Student: An exposed leucine on a target helix marks this site, with a binder tyrosine against its side chain and a binder arginine at its backbone. The target is a DUF4189 domain-containing protein from Alphaproteobacteria.

Its sequence is: MTLLVLLASLYVAPNAWAVGAIAIDDQMGDDEPAYGVAVGEDNKRSAKKAALRYCRQNGGSNCRFIVWFETCGAVAVSKDYYGYGYGRTKAKATADALNMCDSNECNIVSAECE

The starting minibinder, of 72 residues, is: DIDEAFDREFGPYLSDEDRPRVRRIARYLVGEARAGELTLEELREAADVAGLGPFFENPELLEAFIQFIFSQ

Structure prediction before any mutation:
């Protein structure tokens, strides 16, 4: 009984080791910027590699690493603009991404939290 | 409509440059709230909602903005 309670407490713990990352390709010519957002990775190297991989899977040929994040990350794009954001809440990450993305046609294309 | 209600309530407090940015953020957040993808507690827990802080330096105005999101 006591051991099961201790295991349950450990099991409820958030992903204390989880790392996120964002990658972008803003050299897509006539296409919208490509992007990759990773969450739930064990370390910064793994998060960066995953974000770059996702960006390539979304069509990016010139993906570059942008930032690591601990909790929430988001990307907004339009035809000619992009923005990214991160923070402790999805609201902050998405608001920052939209604020950076300098067009009325910007849309959130990814918003991920740990 | 959301844009009209936003401009009526918050337009006077925003520059011509900032107003379209903040309106776009508000429209997105209203959509998330309507879809059940955003809770009041989540938005409130970002005590300053830093992406909105530059636009709403008055805490009462920021609180009004938060309440607007969930009232639409």
């Amino acid at each position: 009984m006591t051991l099961l309670v201790l295991l349950a407490s450990l099991y409820v713990a958030p992903n204390a080791w989880a790392v996120g990352a964002i990658a972008i390709d803003d050299q897509m010519g006539d296409d919208e910027p490509a992007y990759g957002v990773a969450v739930g990775e064990d370390n910064k190297r793994s998060a960066k590699k995953a974000a770059l991989r996702y960006c390539r899977q979304n069509g990016g040929s010139n993906c570059r690493f942008i930032v690591w994040f601990e909790t929430c990350g988001a990307v907004a794009v339009s035809k000619d603009y992009y923005g990214y954001g991160y923070g402790r809440t999805k609201a902050k990450a998405t608001a920052d991404a939209l604020n950076m993305c300098d067009s009325n046609e910007c849309n959130i294309v990814s918003a991920e939290c740990e | 409509d959301i844009d009209e209600a936003f401009d009526r309530e918050f337009g006077p407090y925003l520059s011509d440059e900032d107003r379209p940015r903040v309106r776009r953020i508000a429209r997105y957040l209203v959509g998330e709230a309507r879809a059940g993808e955003l809770t009041l507690e989540e938005l409130r827990e970002a005590a300053d909602v830093a992406g909105l802080g530059p636009f709403f330096e008055n805490p009462e105005l920021l609180e009004a903005f938060i309440q607007f999101i969930f009232s639409q």

How do they meet?

Tutor: All structures and binding effects here come from computer models, not measurements. The binder's second helix lies across the target's L98, which binder Y28 covers, while R21 and E32 form salt bridges at either end. Any residue we mention numbered above 72 is the target's, and the rest are the binder's. Each mutant is compared with the parent, the best design so far.

Student: Y28 rests on the target's T94, L98 and I108. What does Y28R do?

Tutor: It ranks far worse, and no reliable pose emerges. A flexible, charged side chain probably suits this largely nonpolar patch poorly.

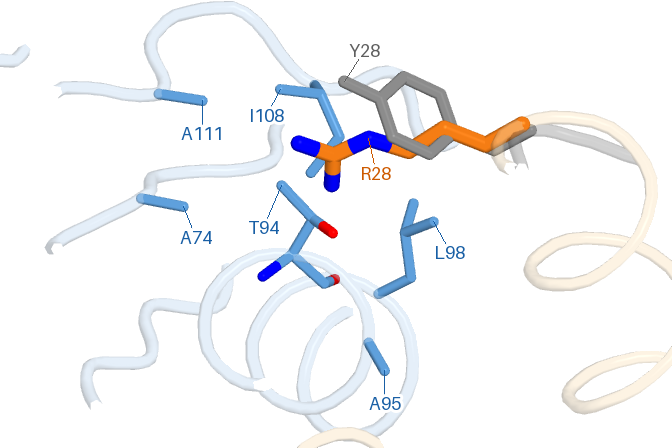
Y28R overlaid on the parent's pose near T94, L98 and I108, with the old side chain gray, the new one orange and target residues blue. Throughout, dashed lines are the polar contacts of just the one model drawn; the discussion ignores those that don't recur across predictions.

Student: A50, in a loop, only grazes D96. What about A50T?

Tutor: It is predicted to strengthen binding and becomes the parent. T50 makes backbone hydrogen bonds to D96 and N99, and E45 meets T89. Since those bonds use the backbone, threonine may help by positioning the loop.

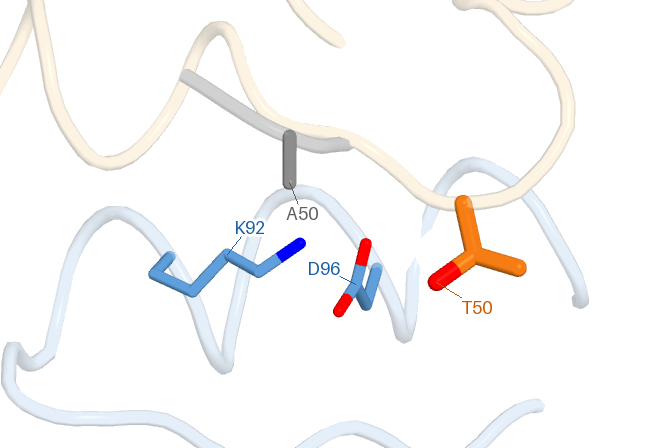
A50T near target K92 and D96, with the earlier binder overlaid on the new pose.

Student: And T50Y, replacing the residue that now bonds to D96 and N99?

Tutor: That ranks lower. The pose shifts, with tyrosine lying on A91 and A95 and hydrogen bonding to T94, while R21 loses N99 and D102. Accommodating the large ring seems to cost more than it brings, so T50 stays.

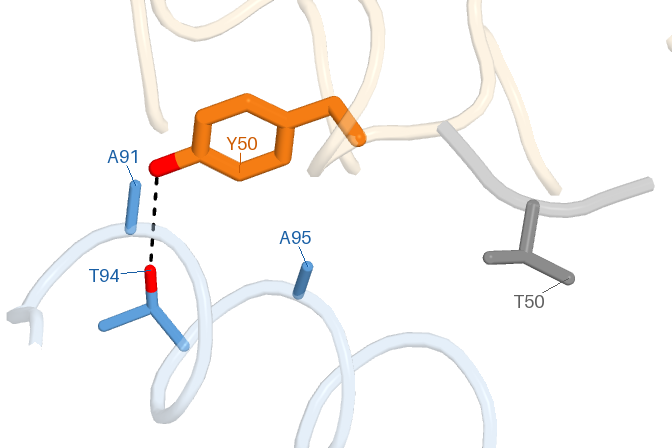
T50Y near target A91, T94 and A95, with the earlier binder overlaid on the new pose.

Student: In the second helix, L29 just brushes A91. How does L29M fare?

Tutor: It is a better predicted binder and is carried forward. Methionine packs against both A91 and A95, although E42 loses T89. Its unbranched chain plausibly reaches further over the shallow surface these alanines offer.

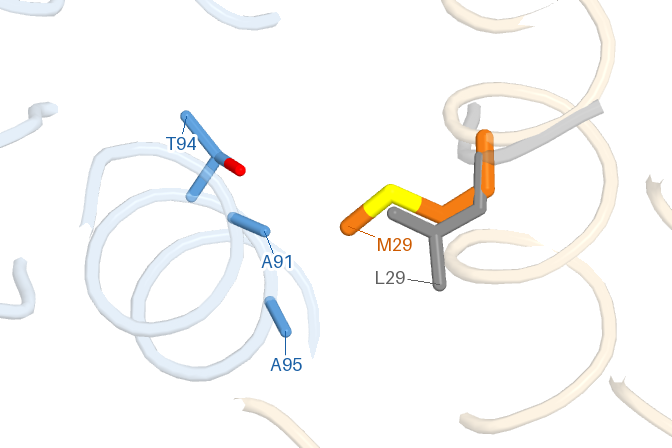
L29M beside target A91, T94 and A95.

Student: What about Y28M, putting methionine where the ring covers T94, L98 and I108?

Tutor: It is predicted to weaken binding greatly, and the binder cannot be placed with confidence. In this parent, nonpolar character alone apparently cannot replace the ring.

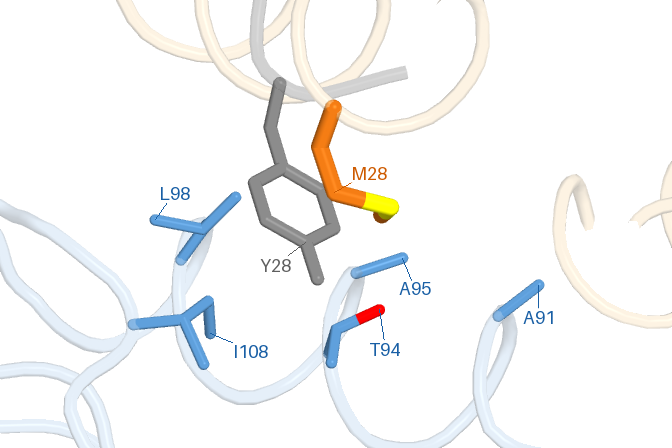
Y28M beside target T94, L98 and I108.

Student: R21 pairs with D102 and hydrogen bonds to the N99 backbone. What happens with R21V?

Tutor: The mutant ranks worse. Valine touches N99, but its side chain can make neither polar link, which likely explains the drop. The D48 salt bridge to K92 also goes, and gains such as I25 against L98 do not compensate.

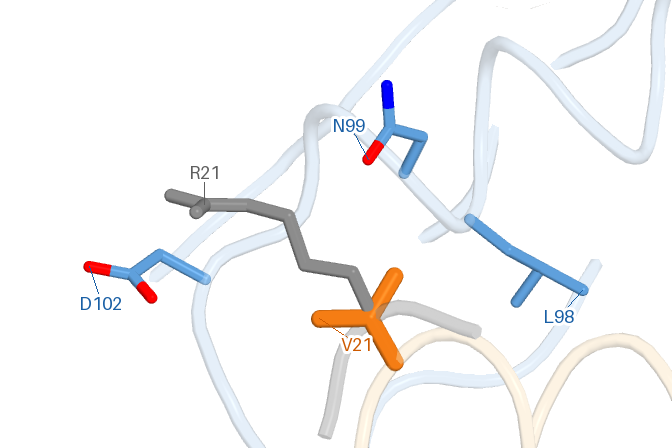
R21V beside target L98, N99 and D102.

Student: E32 forms a salt bridge with K90. How does E32Q compare?

Tutor: It ranks about the same, so the parent keeps E32. The neutral glutamine hardly reaches K90, and T50 loses its bond to D96, while E45 pairs with R88. These changes may cancel out.

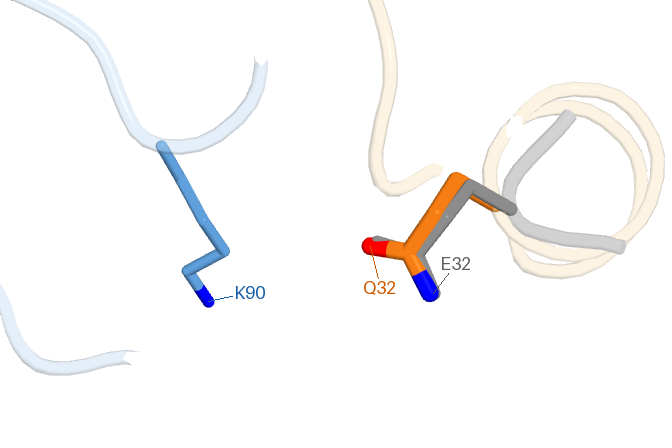
E32Q beside target K90.

Student: R24, also in the second helix, bonds to the backbone of L98 and C101 and leans on S103. Y28 covers its usual patch. What of R24T/Y28A?

Tutor: It is a much poorer predicted binder. T24 rests against N104, A28 scarcely meets T94 and L98, and E32 loses K90. Both side chains shrink and give up contacts, so the blame cannot be divided.

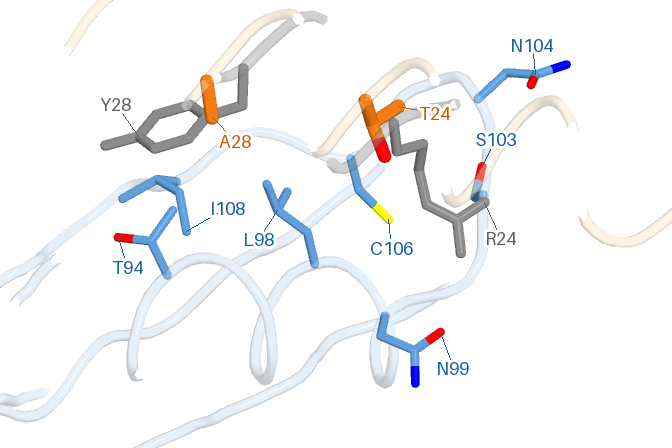
R24T/Y28A near target T94, L98, S103 and N104.

Student: Neighboring R23 has only a glancing contact with N104. And R23K/Y28R, which also replaces the ring over L98?

Tutor: That ranks far lower, with no dependable pose. Y28R did the same alone in the starting design, so this says little about the conservative lysine edit.

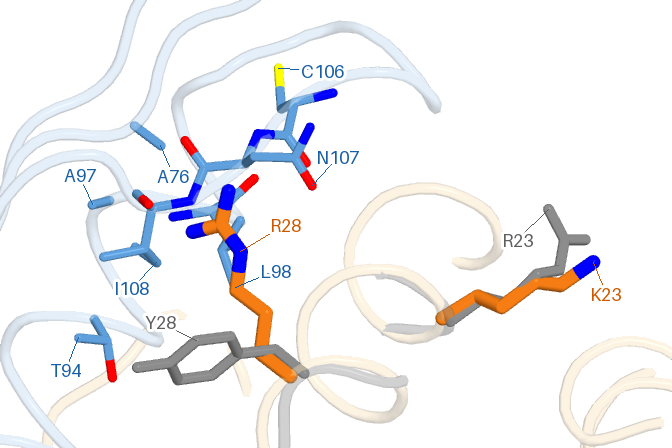
R23K/Y28R overlaid on the parent's pose near target T94, L98, N107 and I108.

Student: How about Y28S, a small polar residue in place of the ring on T94, L98 and I108?

Tutor: It is predicted to impair binding severely. Serine only skims T94 and L98, M29 comes away from A91 and A95, and E32 loses K90. With these neighbors, removing the ring seems to loosen that whole stretch of helix.

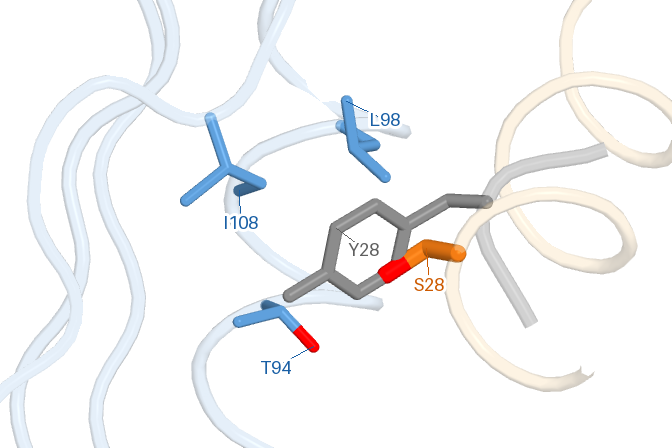
Y28S beside target T94, L98 and I108.

Student: Loop residue L52 sits against N99. What does L52F do?

Tutor: It ranks much worse. Phenylalanine makes only slight contact with A95, while D48 loses its links to K92 and V49 leaves A95. The rigid ring probably disturbs how the loop lies.

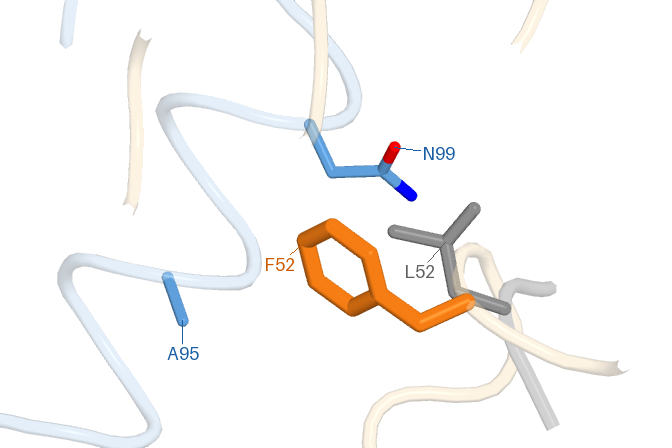
L52F near target A95 and N99.

Student: D48 holds K92 through packing, a salt bridge and a backbone hydrogen bond. What if it changes along with the leucine on N99, in D48W/L52S?

Tutor: Predicted binding weakens. W48 merely brushes N99, S52 has no lasting contact, and T50 loses its backbone bonds. Either edit could be unsettling the loop.

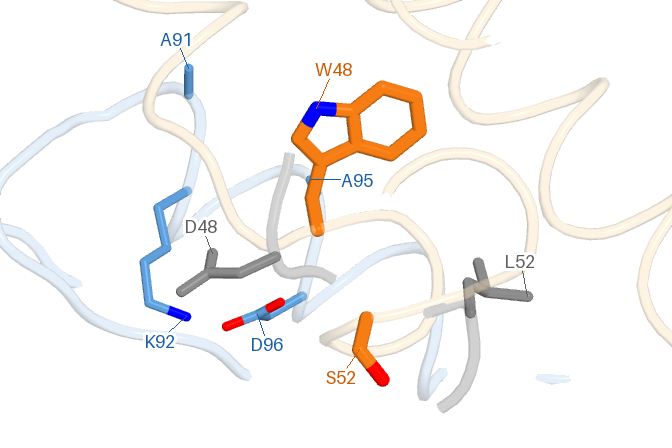
D48W/L52S near target K92, A95 and D96, with the earlier binder overlaid on the new pose.

Student: Y28 still covers T94, L98 and I108, and E32 still pairs with K90. What about Y28S/E32Q?

Tutor: The pair is predicted to improve binding and becomes the parent. S28 has little contact, but Q32 packs against K90 and hydrogen bonds to T94. In the third helix, E42 meets T89 and E45 pairs with R88, while some packing on A95 and the D48 salt bridge are lost.

On the same parent, Y28S alone ranks far worse and E32Q alone is level, so the gain belongs to the combination. Perhaps removing the ring lets glutamine settle against T94, where its amide can donate a hydrogen bond as glutamate cannot.

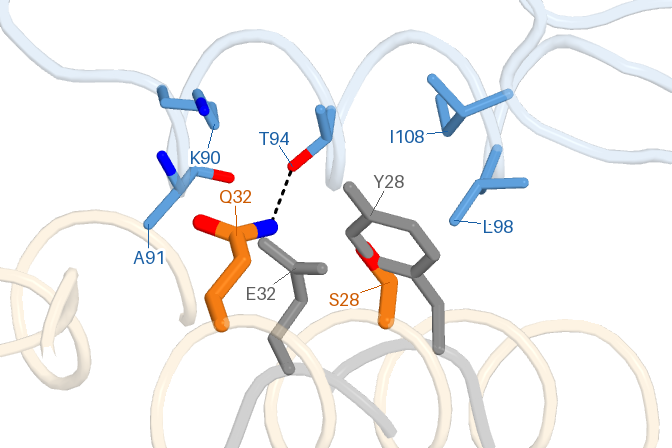
Y28S/E32Q beside target K90, T94, L98 and I108.

Student: In this parent, R21 again holds D102 and the N99 backbone. How does R21V do here?

Tutor: It ranks far lower. Valine touches D102 without pairing with its charge, and R24 loses its bonds to the L98, C101 and S103 backbone, turning to N104. R21 may help keep its neighbor in place.

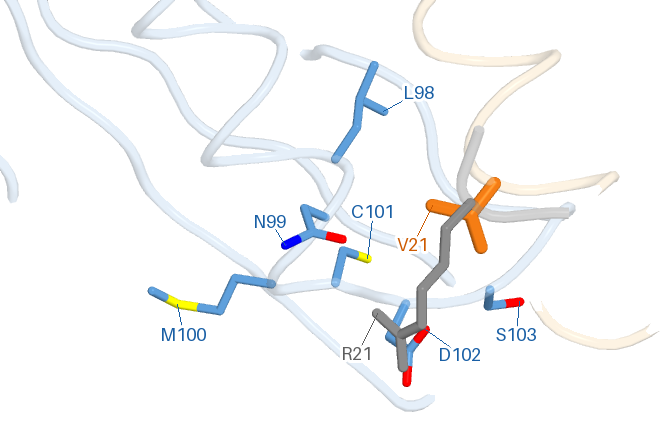
R21V near target N99, C101, D102 and S103.

Student: Q32 contacts K90 and T94, and L52 contacts N99. And Q32H/L52V?

Tutor: That is a far poorer predicted binder, without a trustworthy pose. Histidine may miss glutamine's bonding geometry, or valine may be too short, but neither edit is seen alone.

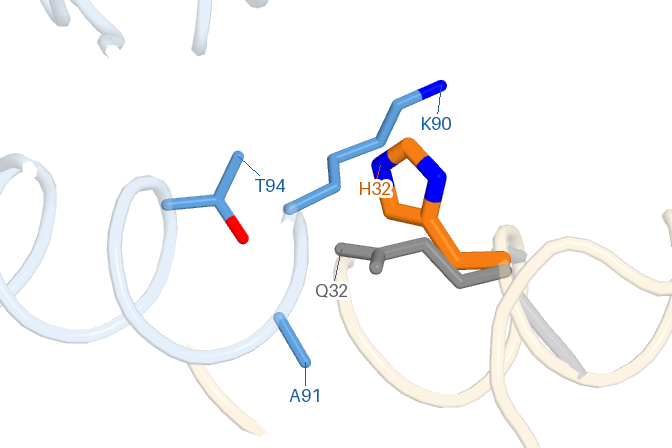
Q32H overlaid on the parent's pose near target K90, A91 and T94.

Student: R24 bonds to the backbone of L98, C101 and S103 and lies along S103, N104 and C106. Loop residue E37 pairs with K90. What does R24Q/E37L give?

Tutor: A large predicted weakening of binding, and no convincing pose. Glutamine lacks arginine's reach and has fewer hydrogen bond donors, while leucine cannot form a salt bridge. Either loss, or both, could be responsible.

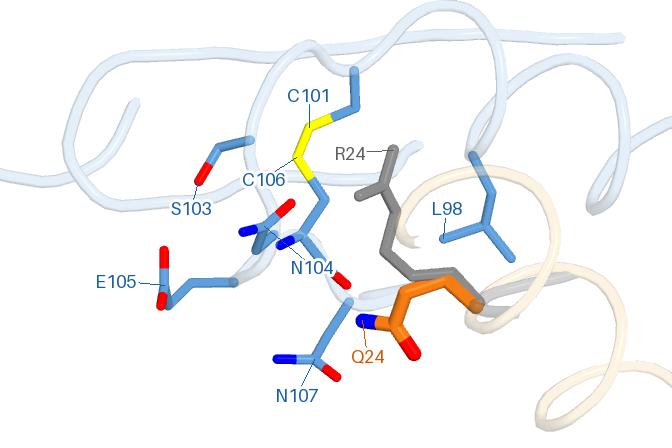
R24Q overlaid on the parent's pose near target L98, C101, S103 and N104.

Student: E9, in the first helix, has no stable contact with the target. What about E9R?

Tutor: The ranking is essentially unchanged, and E9 stays. Arginine makes no lasting contact either, so the charge reversal is probably too remote to matter.

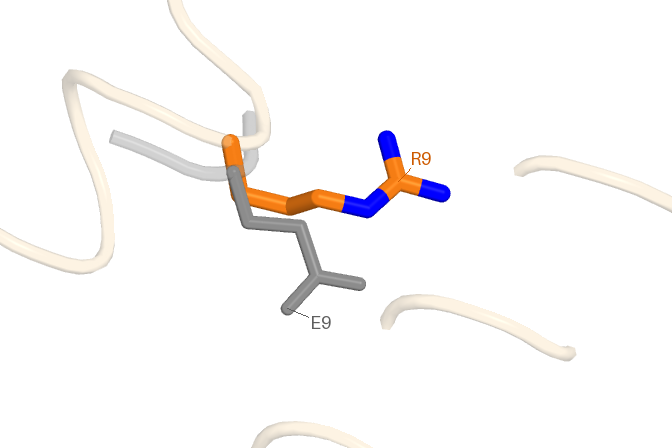
E9R, with no target residue near enough to draw.

Student: R21V/A35R changes the arginine on N99 and D102, plus a second-helix alanine with no regular target contact. How does it rank?

Tutor: Lower than the parent. V21 rests on N99, R24 loses its bond to L98, and R35 finds no steady partner. The drop is smaller than with R21V alone, so A35R may soften it, though no contact of its own explains how.

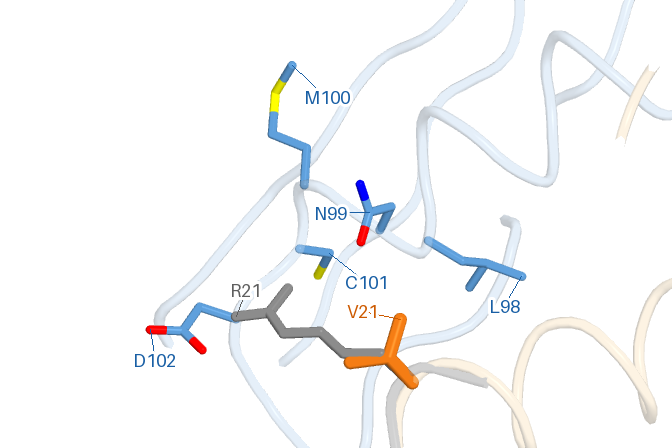
R21V near target L98, N99 and D102.

Student: Which design comes out best overall?

Tutor: The one carrying Y28S/L29M/E32Q/A50T, which ranks far better than the start and has a confidently predicted interface.

Its sequence is: DIDEAFDREFGPYLSDEDRPRVRRIARSMVGQARAGELTLEELREAADVTGLGPFFENPELLEAFIQFIFSQ

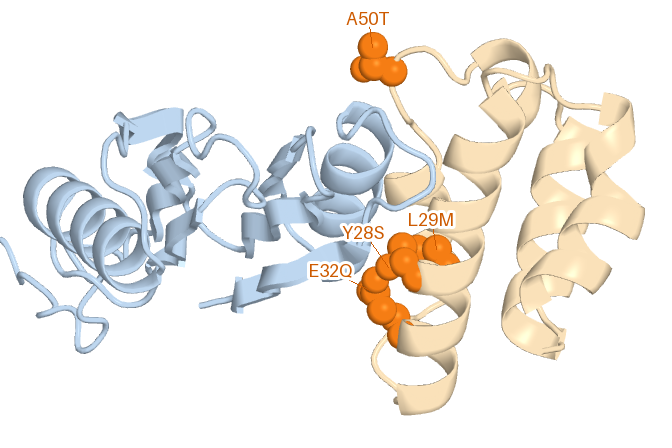
The whole final complex, with the target pale blue, the binder pale orange and side chains that differ from the start as orange spheres.

Student: So what does this target want from a binder?

Tutor: The predictions favor arginines at binder positions 21 and 24, where the target helix ends, one pairing with D102 and both bonding to exposed backbone. The evidence is firmer for R21, since R24 is never edited alone. Along the helix, they favor nonpolar I25 and M29 over A95 and A91, with A46 against A91 and K92.

The favored loop uses the backbones of D48 and T50 to bond to K92 and N99, with V49 and L52 against N99. Acidic E37 and E45 meet K90 and R88, though their separate worth is untested.

Positions 28 and 32 are best chosen together. Tyrosine at 28 tolerates glutamate or glutamine at 32, but serine with glutamine ranks highest. The predictions disfavor replacing that tyrosine while E32 remains, putting valine at 21, and placing aromatic rings at 50 or 52.